The target is a chemotaxis phosphatase CheX-like domain-containing protein from Planctomycetales; the sequence shown may be one domain of it. The binder is a 63-residue minibinder.

Target sequence: MTDKAVLPNAQHVNRIVVGLFGDEAIARANPKPVEFGPNTVVVKYADDNSQVQRLVVCDVAFANNAGAALTMISPGVVADAIKANDVPDNILDNFREVMNIFVNIFQDTGHGHLVLGGIDLPTKEKDESTAKALAEPVGRADFEVVVPRYGTGRITLLAC

Starting binder sequence, the first baseline: RRRRRMKRFLMRLFERIFERFGRNDDIFERMMELLEELMEARGRRPNIDTFFKLLQRIRDIMQ

Predicted complex (target, then binder):
């Protein structure tokens, strides 16, 4: 039964964020849903049938902050990347590894095993299934995430 | 699968630690011991909380 998807609450998201980025990291629910703008990065999680079941939709700030934190890339490099609306390859490689672990926030949310199915940078043409999930999600939860040394970004968890 | 993802994460982190702080036999040996601890977790599904504790120990070492 998948008609009413369960998404993790702020406490669970915060636990994963603290685990990944350290005790000073913070995730908190965002009471005002944000529109997905031109700085949007889409992380796709698929089931064993290759069907995308969950998305983490974030801004380039989160993608750069999270990726840079893994290997302590300079905050100045991160600031430049965000201004350019880009996620450079070395940061993107790190971000991919972070999101391979981040999938654990969806454990026990109505689907068993999910794997990272792809990351769409802001310039990527969205395929039909991704566009539908963004327009008509079954569930949505918005958060701000503070990554120590780097700053604040935003994530939106979507159930498809 | 989860153990493979956690191992890959740690290997990338270790690579950067060595680049940033230089190679040191003591640090290398400690990192190998942490990796072995993760790989020797007996459950079929490695505990994410154990992984986060290992990450915190690594962060503490880096201070």
């Amino acid at each position: 039964m998948t008609d009413k998807a369960v998404l993790p609450n702020a406490q669970h998201v915060n636990r994963i964020v603290v685990g990944l980025f350290g005790d000073e990291a913070i995730a908190r629910a965002n009471p005002k849903p944000v529109e997905f703008g031109p700085n949007t990065v889409v992380v796709k999680y698929a089931d064993d049938n290759s069907q995308v079941q969950r998305l983490v939709v974030c801004d380039v700030a989160f993608a750069n902050n999270a990726g840079a934190a893994l290997t302590m890339i300079s905050p100045g490099v991160v600031a430049d990347a965000i201004k350019a609306n880009d996620v450079p390859d070395n940061i993107l490689d790190n971000f991919r590894e972070v999101m391979n672990i981040f999938v654990n926030i969806f454990q026990d949310t109505g689907h068993g095993h999910l794997v990272l199915g792809g990351i769409d940078l802001p310039t990527k043409e969205k395929d039909e299934s991704t566009a539908k999930a963004l327009a008509e999600p079954v569930g949505r939860a918005d958060f701000e995430v503070v990554v120590p040394r780097y700053g604040t970004g935003r994530i939106t968890l979507l159930a498809c | 699968r989860r153990r493979r993802r956690m191992k890959r994460f740690l290997m990338r982190l270790f690579e950067r630690i060595f680049e940033r702080f230089g190679r040191n036999d003591d640090i290398f040996e400690r990192m190998m011991e942490l990796l072995e601890e993760l790989m020797e977790a007996r459950g079929r599904r490695p505990n994410i909380d154990t992984f986060f504790k290992l990450l915190q120990r690594i962060r503490d070492i880096m201070q």

Every structure, contact and outcome below is computed, not measured, so real binding may differ from what the models predict.

### Variant 1: positions 9 and 12

The edits are F to Y at position 9 and R to K at position 12, both on the binder's first helix. F9 lies against the target's L20, L70, E97, V98 and I101. R12 rests on the target's L70 and N94, hydrogen-bonds to N94 and forms a salt bridge with D93.

F to Y at position 9 with R to K at position 12 is likely an improvement, and both edits enter the baseline.

In the model, Y9 keeps all five of F9's contacts. K12 keeps L70 and the hydrogen bond to N94, and sits against D93 without a scored salt bridge. R16, one turn further along the helix, now also reaches the target's M72. A plausible reading is that tyrosine keeps the aromatic ring while its hydroxyl suits a site that mixes greasy residues with the acidic E97. The two edits came together, so neither can be credited alone.

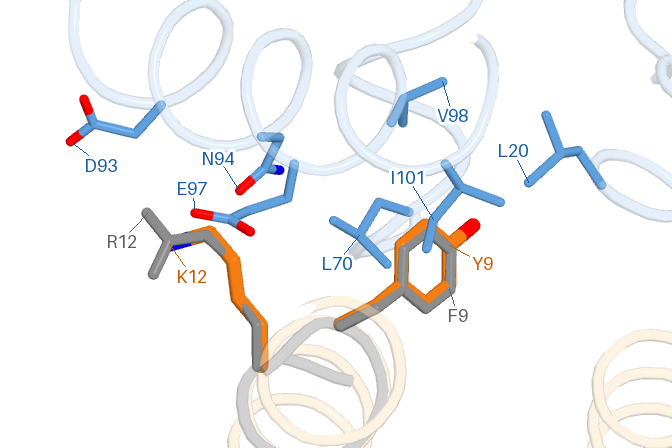
F to Y at position 9 and R to K at position 12, with the old side chains in gray, the new ones in orange and the target's L20, L70, D93, N94, E97, V98 and I101 in blue. Throughout, dashed lines are the polar contacts of just the one model drawn; a bond that most other predictions lack is treated as absent in the text.

### Variant 2: positions 8 and 56

The edits are R to F at position 8, on helix 1, and Q to F at position 56, on helix 3. R8 lies along the target's E97 and forms a salt bridge with it. Q56 makes only marginal contact with the target's D23.

The pair was evaluated for its effect on binding to the target, and the predicted call is strongly unfavorable. The baseline stands.

The model no longer places the binder reliably, so there are no new contacts to read. Phenylalanine at position 8 cannot pair with the negative charge of E97, and at position 56 it puts a greasy ring near the acidic D23. Either could contribute; this variant does not separate them.

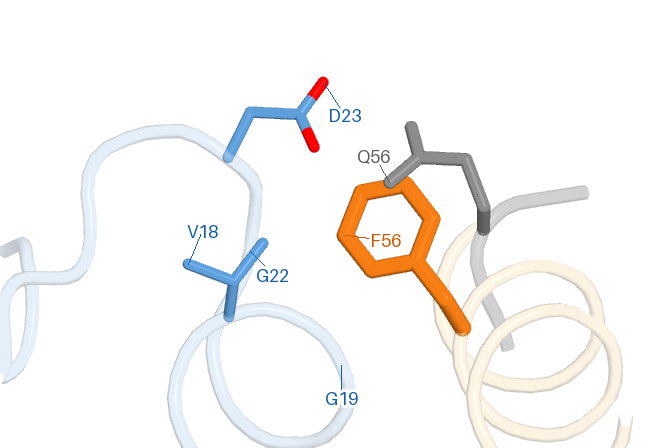
Q to F at position 56, shown with the target's V18, G19, G22 and D23.

### Variant 3: positions 5, 9 and 59

The edits are R to K at position 5, Y to F at position 9 and R to I at position 59. R5 packs against the target's N100 and hydrogen-bonds to the backbone of L114. Y9 covers L20, L70, E97, V98 and I101. R59, on helix 3, hydrogen-bonds to the backbone of the target's G19 and L20 and lies against G22.

If the binder is given these three edits, it will likely bind the target far worse. None is kept.

The predicted placement becomes unreliable. F9 was already part of the confidently placed starting design, so the return to phenylalanine is unlikely to explain the whole drop. Isoleucine at position 59 cannot make side-chain hydrogen bonds, which makes it a reasonable suspect, though not an isolated one.

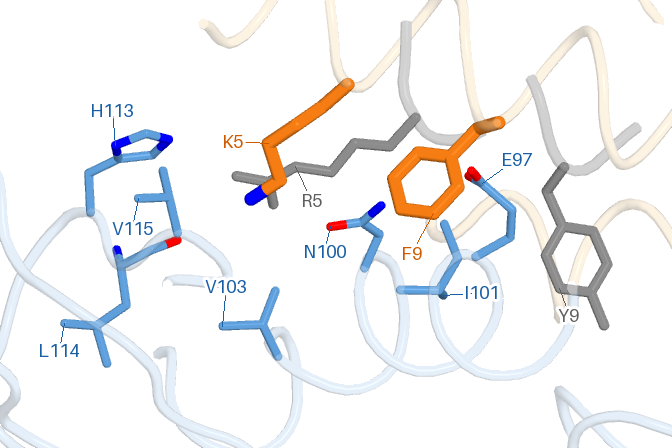
Y to F at position 9 and R to K at position 5, laid onto the earlier design's pose beside the target's E97, N100, I101, V103, H113, L114 and V115.

### Variant 4: positions 12 and 59

The edits are K to R at position 12, which restores the starting residue there, and R to E at position 59. K12 rests on the target's L70, D93 and N94 and hydrogen-bonds to N94. R59 makes its hydrogen bonds to the backbone of G19 and L20 and its contact with G22.

If both edits are applied to the binder, predicted binding will go down sharply. The baseline keeps K12 and R59.

Again the model offers no dependable pose. Arginine at position 12 was tolerated in the starting design, so suspicion leans toward position 59, where glutamate swaps a positive charge for a negative one and shortens the side chain. That remains an inference, since the edits were tried together.

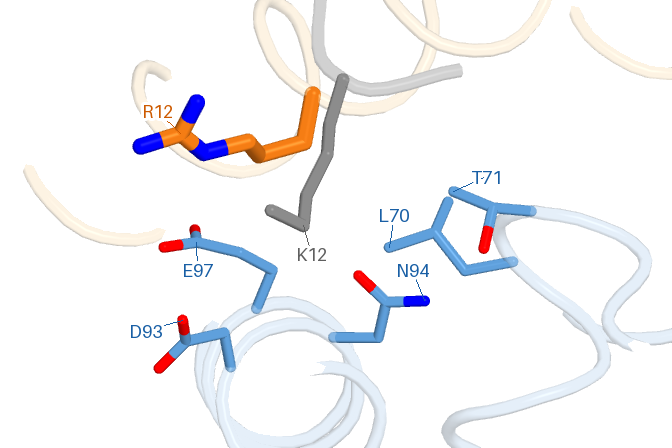
K to R at position 12, laid onto the earlier design's pose beside the target's L70, T71, D93, N94 and E97.

### Variant 5: positions 13, 16 and 49

The edits are L to F at position 13, R to Y at position 16 and D to Y at position 49. L13 grazes the target's L70 and M72. R16 hydrogen-bonds to the backbone of T71 and packs against T71 and M72. D49, on helix 3, forms a salt bridge with the target's R15.

This triple edit is likely a severe setback, and the baseline is unchanged.

Confidence in the binder's placement is lost. Two bulkier rings enter helix 1 where it meets L70 to M72, and tyrosine at position 49 removes the charge that pairs with R15. Crowding and the lost salt bridge are both possible causes, and nothing here tells them apart.

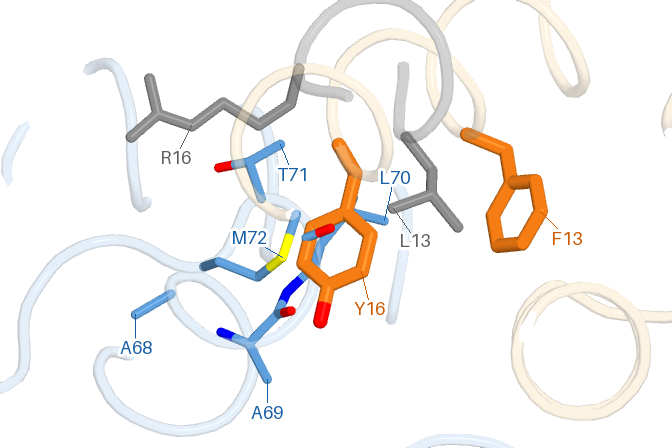
R to Y at position 16 and L to F at position 13, laid onto the earlier design's pose beside the target's A68, A69, L70, T71 and M72.

### Variant 6: positions 52 and 59

The edits are F to D at position 52 and R to A at position 59, both on helix 3. F52 nestles against the target's I16, G19 and L20. R59 bonds to the backbone of G19 and L20 and touches G22.

The two edits were evaluated for their effect on binding to the target, and the predicted call is strongly unfavorable. Neither is carried forward.

No trustworthy pose remains. Aspartate puts a negative charge where an aromatic ring met greasy residues, and alanine is too short and nonpolar to replace arginine's hydrogen bonds. Both changes plausibly hurt, in unknown proportion.

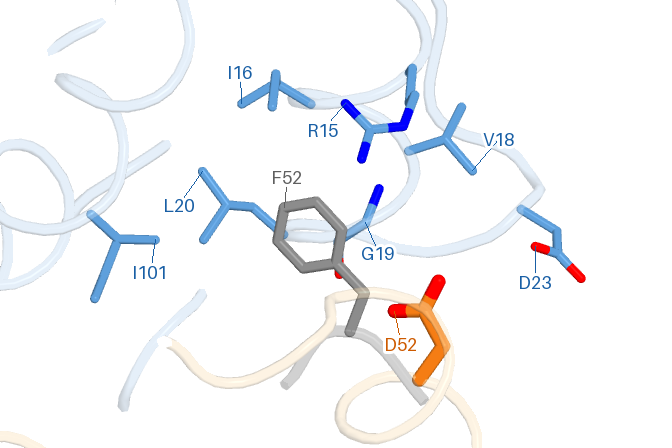
F to D at position 52, laid onto the earlier design's pose beside the target's R15, I16, V18, G19, L20, D23 and I101.

### Variant 7: positions 9, 12 and 59

The edits are Y to L at position 9, K to N at position 12 and R to I at position 59. Y9 covers L20, L70, E97, V98 and I101 on the target. K12 rests on L70, D93 and N94, with a hydrogen bond to N94. R59 holds the backbone of G19 and L20 and lies against G22.

Given these three edits, the binder will likely bind the target far worse. The baseline stays as it was.

The predicted complex loses its defined arrangement. The edits remove an aromatic ring, a positive charge facing D93, and the arginine at position 59. Each is a plausible loss, but their shares cannot be assigned.

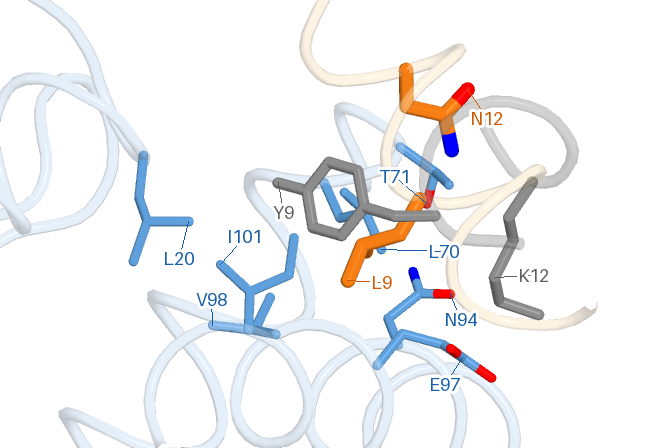
Y to L at position 9 and K to N at position 12, near the target's L20, L70, T71, N94, E97, V98 and I101.

### Variant 8: position 52

The single edit is F to W at position 52. F52 packs against the target's I16, G19 and L20.

If F to W at position 52 is applied to the binder, predicted binding will go down sharply. F52 stays.

This change alone is enough to cost the model its confident placement. Tryptophan is still aromatic and mostly greasy, so character is not the obvious problem. Size is the likelier one: the larger ring system may not fit in the space phenylalanine fills.

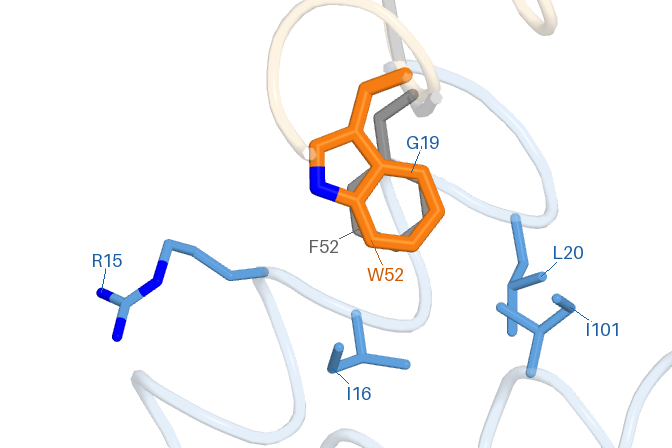
F to W at position 52, near the target's R15, I16, G19, L20 and I101.

### Variant 9: positions 1 and 5

The edits are R to M at position 1, in the loop before helix 1, and R to H at position 5. R1 has no steady contact with the target. R5 packs against N100 and hydrogen-bonds to the backbone of L114.

This pair is likely an improvement, and the baseline now carries M1 and H5.

M1 settles against the target's N104. H5 keeps the packing on N100 but gives up the hydrogen bond to L114. The new contact from methionine may outweigh that loss, though the edits were not tested separately.

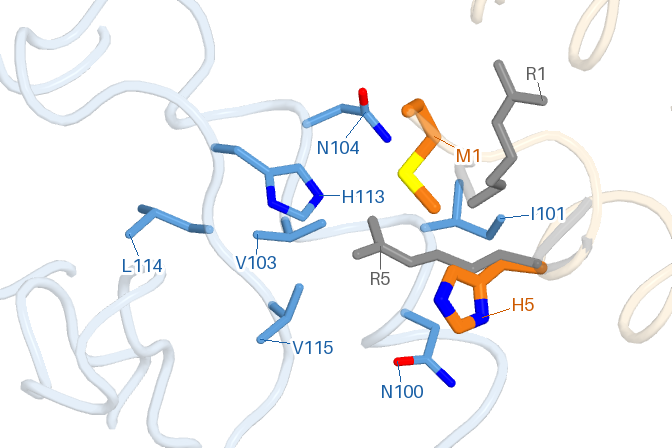
R to H at position 5 and R to M at position 1, near the target's N100, I101, V103, N104, H113, L114 and V115.

### Variant 10: positions 13 and 47

The edits are L to Y at position 13 and N to E at position 47, in the loop before helix 3. L13 only grazes the target's L70 and M72. N47 has no steady contact with the target.

The pair was evaluated for its effect on binding to the target, and the predicted call is unfavorable. Both positions revert.

Y13 now packs against L70, and the binder's M6 gains contact with I101, while E47 still touches nothing steadily. The contacts grow yet the ranking falls, so they do not explain the result.

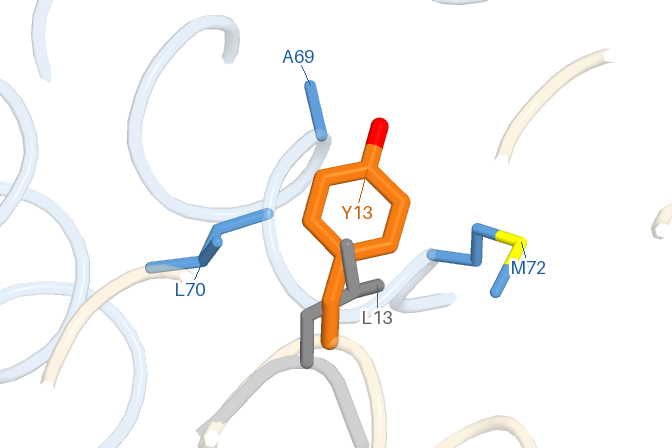
L to Y at position 13, near the target's A69, L70 and M72.

### Variant 11: position 13

The edit is L to Y at position 13 alone. The baseline's L13 again makes only slight contact with L70 and M72.

With this edit, the binder will likely bind the target worse. L13 is retained.

Y13 packs against L70 as before. This isolates the edit: tyrosine here is enough to lower the ranking without any change at position 47. The extra bulk may carry a cost that the contact list does not show.

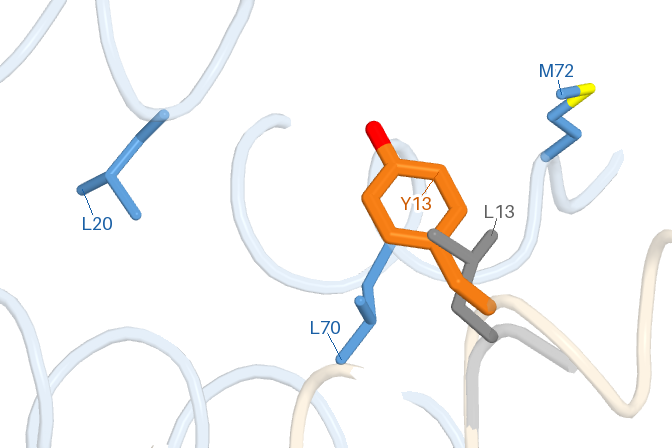
L to Y at position 13 as a lone edit, near the target's L20, L70 and M72.

### Variant 12: position 52

The edit is F to A at position 52. F52 covers the target's I16, G19 and L20.

If F to A at position 52 is applied to the binder, predicted binding will go down. The baseline keeps F52.

A52 still touches G19 but no longer reaches I16 or L20. The binder's I48 moves into contact with I16, which recovers only part of the surface. The pose survives and the drop is smaller than with tryptophan, which fits a site that misses the ring when it is gone but tolerates a larger one even less.

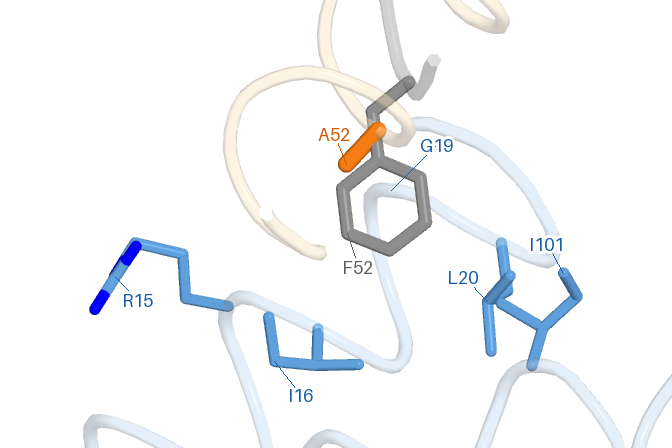
F to A at position 52, near the target's R15, I16, G19, L20 and I101.

### Variant 13: positions 8 and 9

The edits are R to V at position 8 and Y to V at position 9. R8 packs against E97 and forms a salt bridge with it. Y9 now lies on L20, L70, E97 and V98.

This pair is likely a severe setback, and neither valine is kept.

V8 still touches E97 but has no charge to pair with it. V9 keeps L70 and E97 and loses L20 and V98. Nearby, K12 lets go of L70 and R16 of M72. The lost charge pairing and the smaller side chain at position 9 are both likely contributors.

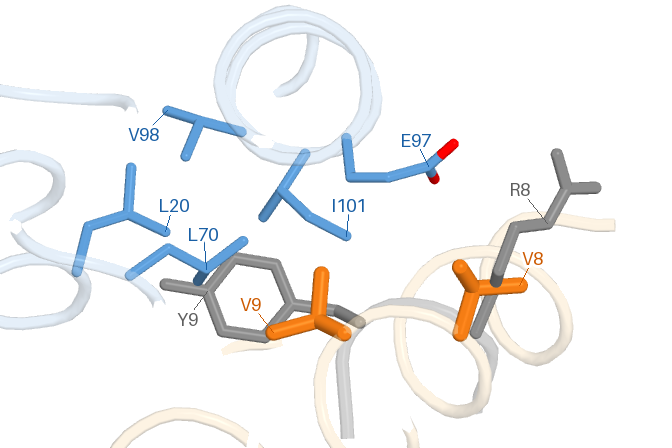
Y to V at position 9 and R to V at position 8, near the target's L20, L70, E97, V98 and I101.

### Variant 14: positions 17 and 56

The edits are I to F at position 17, on helix 1, and Q to H at position 56. I17 brushes the target's M72, and Q56 brushes D23.

Together they were evaluated for their effect on binding to the target, and the predicted call is unfavorable. The baseline is unchanged.

F17 and H56 make the same faint contacts as the residues they replace. The one listed loss is R16's packing on M72, which is too little to account for the result with any confidence.

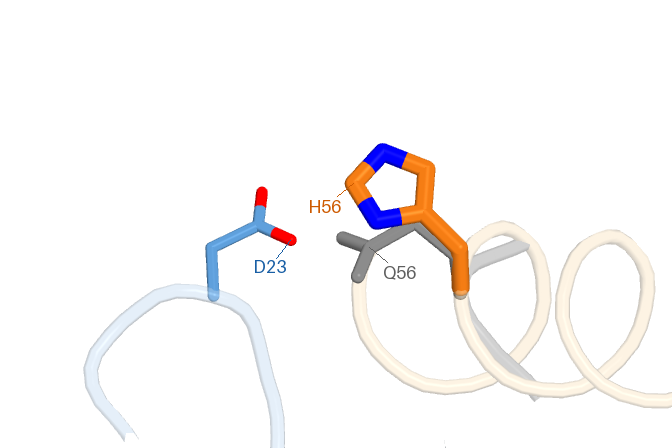
Q to H at position 56, near the target's D23.

### Variant 15: positions 1, 9 and 20

The edits are M to S at position 1, Y to M at position 9 and R to I at position 20, on helix 1. M1 packs against N104. Y9 lies on L20, L70, E97 and V98. R20 makes slight contact with M72.

With these three edits, the binder will likely bind the target far worse. All three are dropped.

S1 and I20 hold no steady contact. M9 keeps L70 and E97 and adds I101, but loses L20 and V98. Polar contacts shift both ways: H5 gains a hydrogen bond to E97, K12 a salt bridge with D93 and R16 a hydrogen bond to the backbone of M72, while D49 loses its salt bridge with R15. K12 and R16 also lose their packing on L70 and M72. Losing the aromatic ring at position 9 probably matters, but it is not isolated.

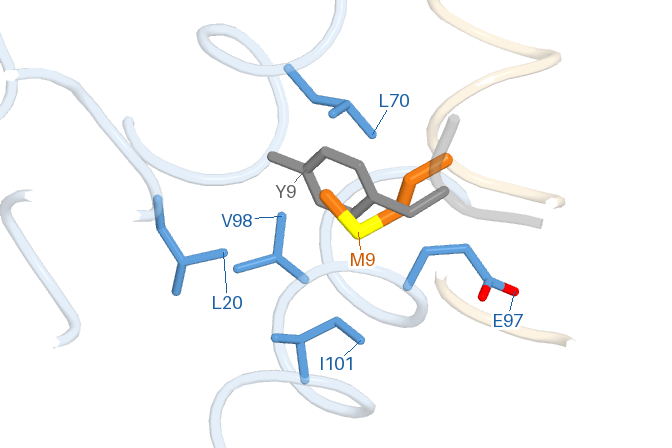
Y to M at position 9, near the target's L20, L70, E97, V98 and I101.

### Variant 16: position 16

The edit is R to A at position 16. R16 hydrogen-bonds to the backbone of T71 and packs against T71 and M72.

If R to A at position 16 is applied to the binder, predicted binding will go up. A16 joins the baseline.

A16 keeps only the contact with T71, while R20, one turn along, now packs against M72. On paper the position gives up more than it gains. One possible reason is that the smaller side chain leaves room for R20 to take over M72.

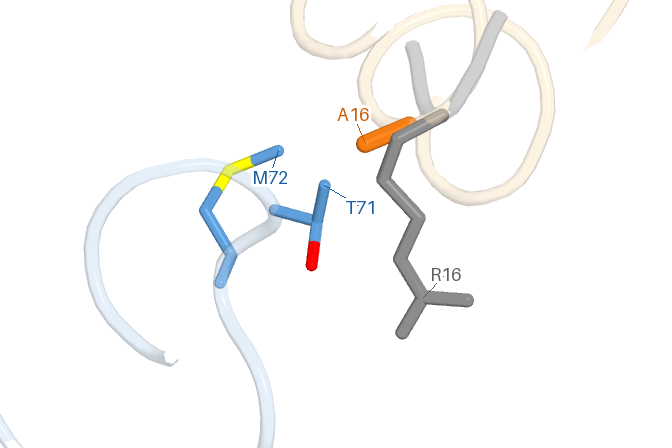
R to A at position 16, near the target's T71 and M72.

### Variant 17: position 59

The edit is R to S at position 59 alone. R59 hydrogen-bonds to the backbone of G19 and L20 and lies against G22.

R to S at position 59 is likely a severe setback, and R59 stays.

The single change leaves the model without a reliable pose. Serine is polar and can hydrogen-bond, but it is much shorter than arginine and uncharged, so it probably cannot span the same distance. This supports the suspicion raised by isoleucine, glutamate and alanine at this position, each of which was tried only alongside other edits.

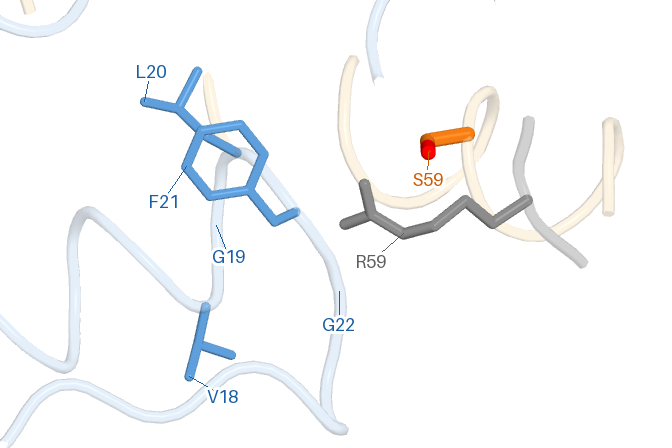
R to S at position 59, laid onto the earlier design's pose beside the target's V18, G19, L20, F21 and G22.

### Variant 18: positions 14 and 20

The edits are F to I at position 14 and R to K at position 20, both on helix 1. F14 has no steady contact with the target. R20 packs against M72 and hydrogen-bonds to its backbone, with the like-charged R149 of the target close by.

The pair was evaluated for its effect on binding to the target, and the predicted call is neutral. The baseline keeps F14 and R20.

I14 still makes no steady contact. K20 holds its packing on M72 but not the hydrogen bond. Lysine preserves the positive charge and much of the length, which may be why so little changes.

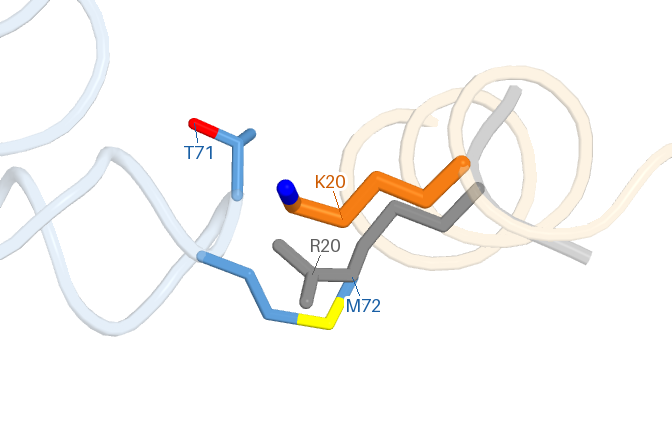
R to K at position 20, near the target's T71 and M72.

### Variant 19: positions 27, 29 and 62

The edits are I to V at position 27 and E to R at position 29, both on helix 2, and M to I at position 62, near the end of helix 3. None of the three original residues has a steady contact with the target.

With these three edits, the binder will likely bind the target better. All three enter the baseline.

V27 and R29 still touch nothing steadily, and I62 only grazes M72. The contacts therefore do not explain the gain, and no single edit can claim it.

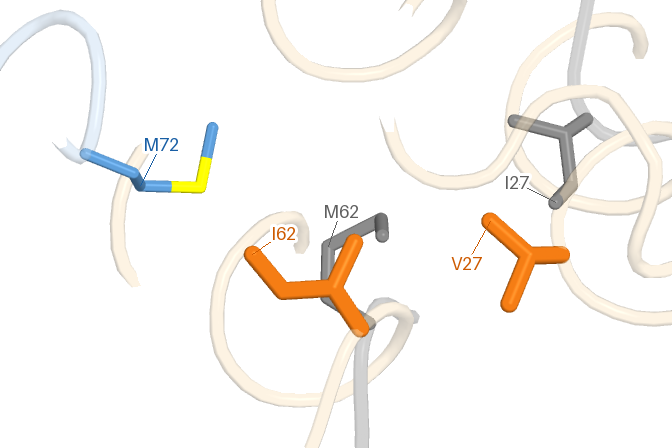
M to I at position 62 and I to V at position 27, near the target's M72.

### The final design

The last baseline is the best design overall. It is predicted to bind far better than the starting design, with a confidently modelled interface. It carries M1, H5, Y9, K12, A16, V27, R29 and I62.

Final binder sequence: MRRRHMKRYLMKLFEAIFERFGRNDDVFRRMMELLEELMEARGRRPNIDTFFKLLQRIRDIIQ

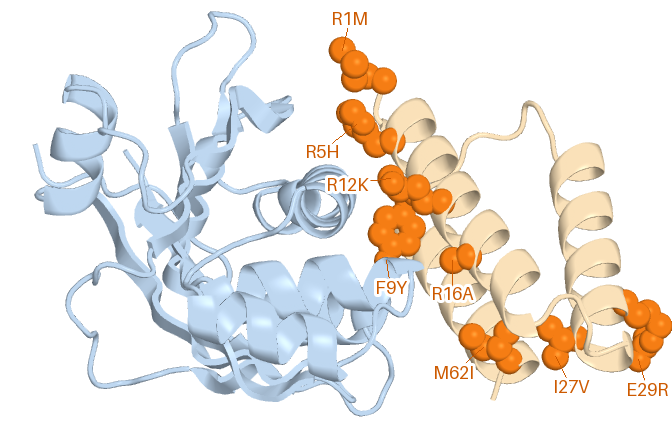
The whole final complex, with the target in pale blue, the binder in pale orange and the side chains that differ from the start as orange spheres.

### What this target wants from a binder

The predictions favor two helices sharing the work: helix 1 along the target's L70 to M72 and D93 to N104, and helix 3 over R15 to G22.

Position 59 gives the firmest lesson. Keep arginine there, reaching the backbone of G19 and L20. Serine alone is predicted to be very costly, and every other replacement appeared in a variant that fell just as hard.

Position 52 wants phenylalanine specifically. Alanine is predicted to be worse and tryptophan much worse, so the site seems to need an aromatic ring of limited size.

Position 9 favors an aromatic residue over L20, L70, E97 and V98. Tyrosine is in the best design, and leucine, valine and methionine all appear in poor variants, though always with other edits. Whether tyrosine truly beats phenylalanine is unresolved.

Position 8 suits a positive charge facing E97; both greasy replacements came in variants that did badly, again in company. At position 12, lysine or arginine can serve the stretch around D93 and N94, with lysine in the best design. D49 pairs with R15 and is sensible to keep, on thinner evidence.

Near L70 to M72, the predictions favor restraint: leucine rather than tyrosine at position 13, and alanine rather than arginine at position 16. A positive residue at position 20 can cover M72, and lysine there looks about as good as arginine. At the start of the binder, M1 with H5 is favored as a pair.

Avoid shortening or neutralizing R59, resizing F52, and adding bulk at position 13. Treat added contacts with caution too: tyrosine at position 13 gained one and ranked worse, while alanine at position 16 lost some and ranked better.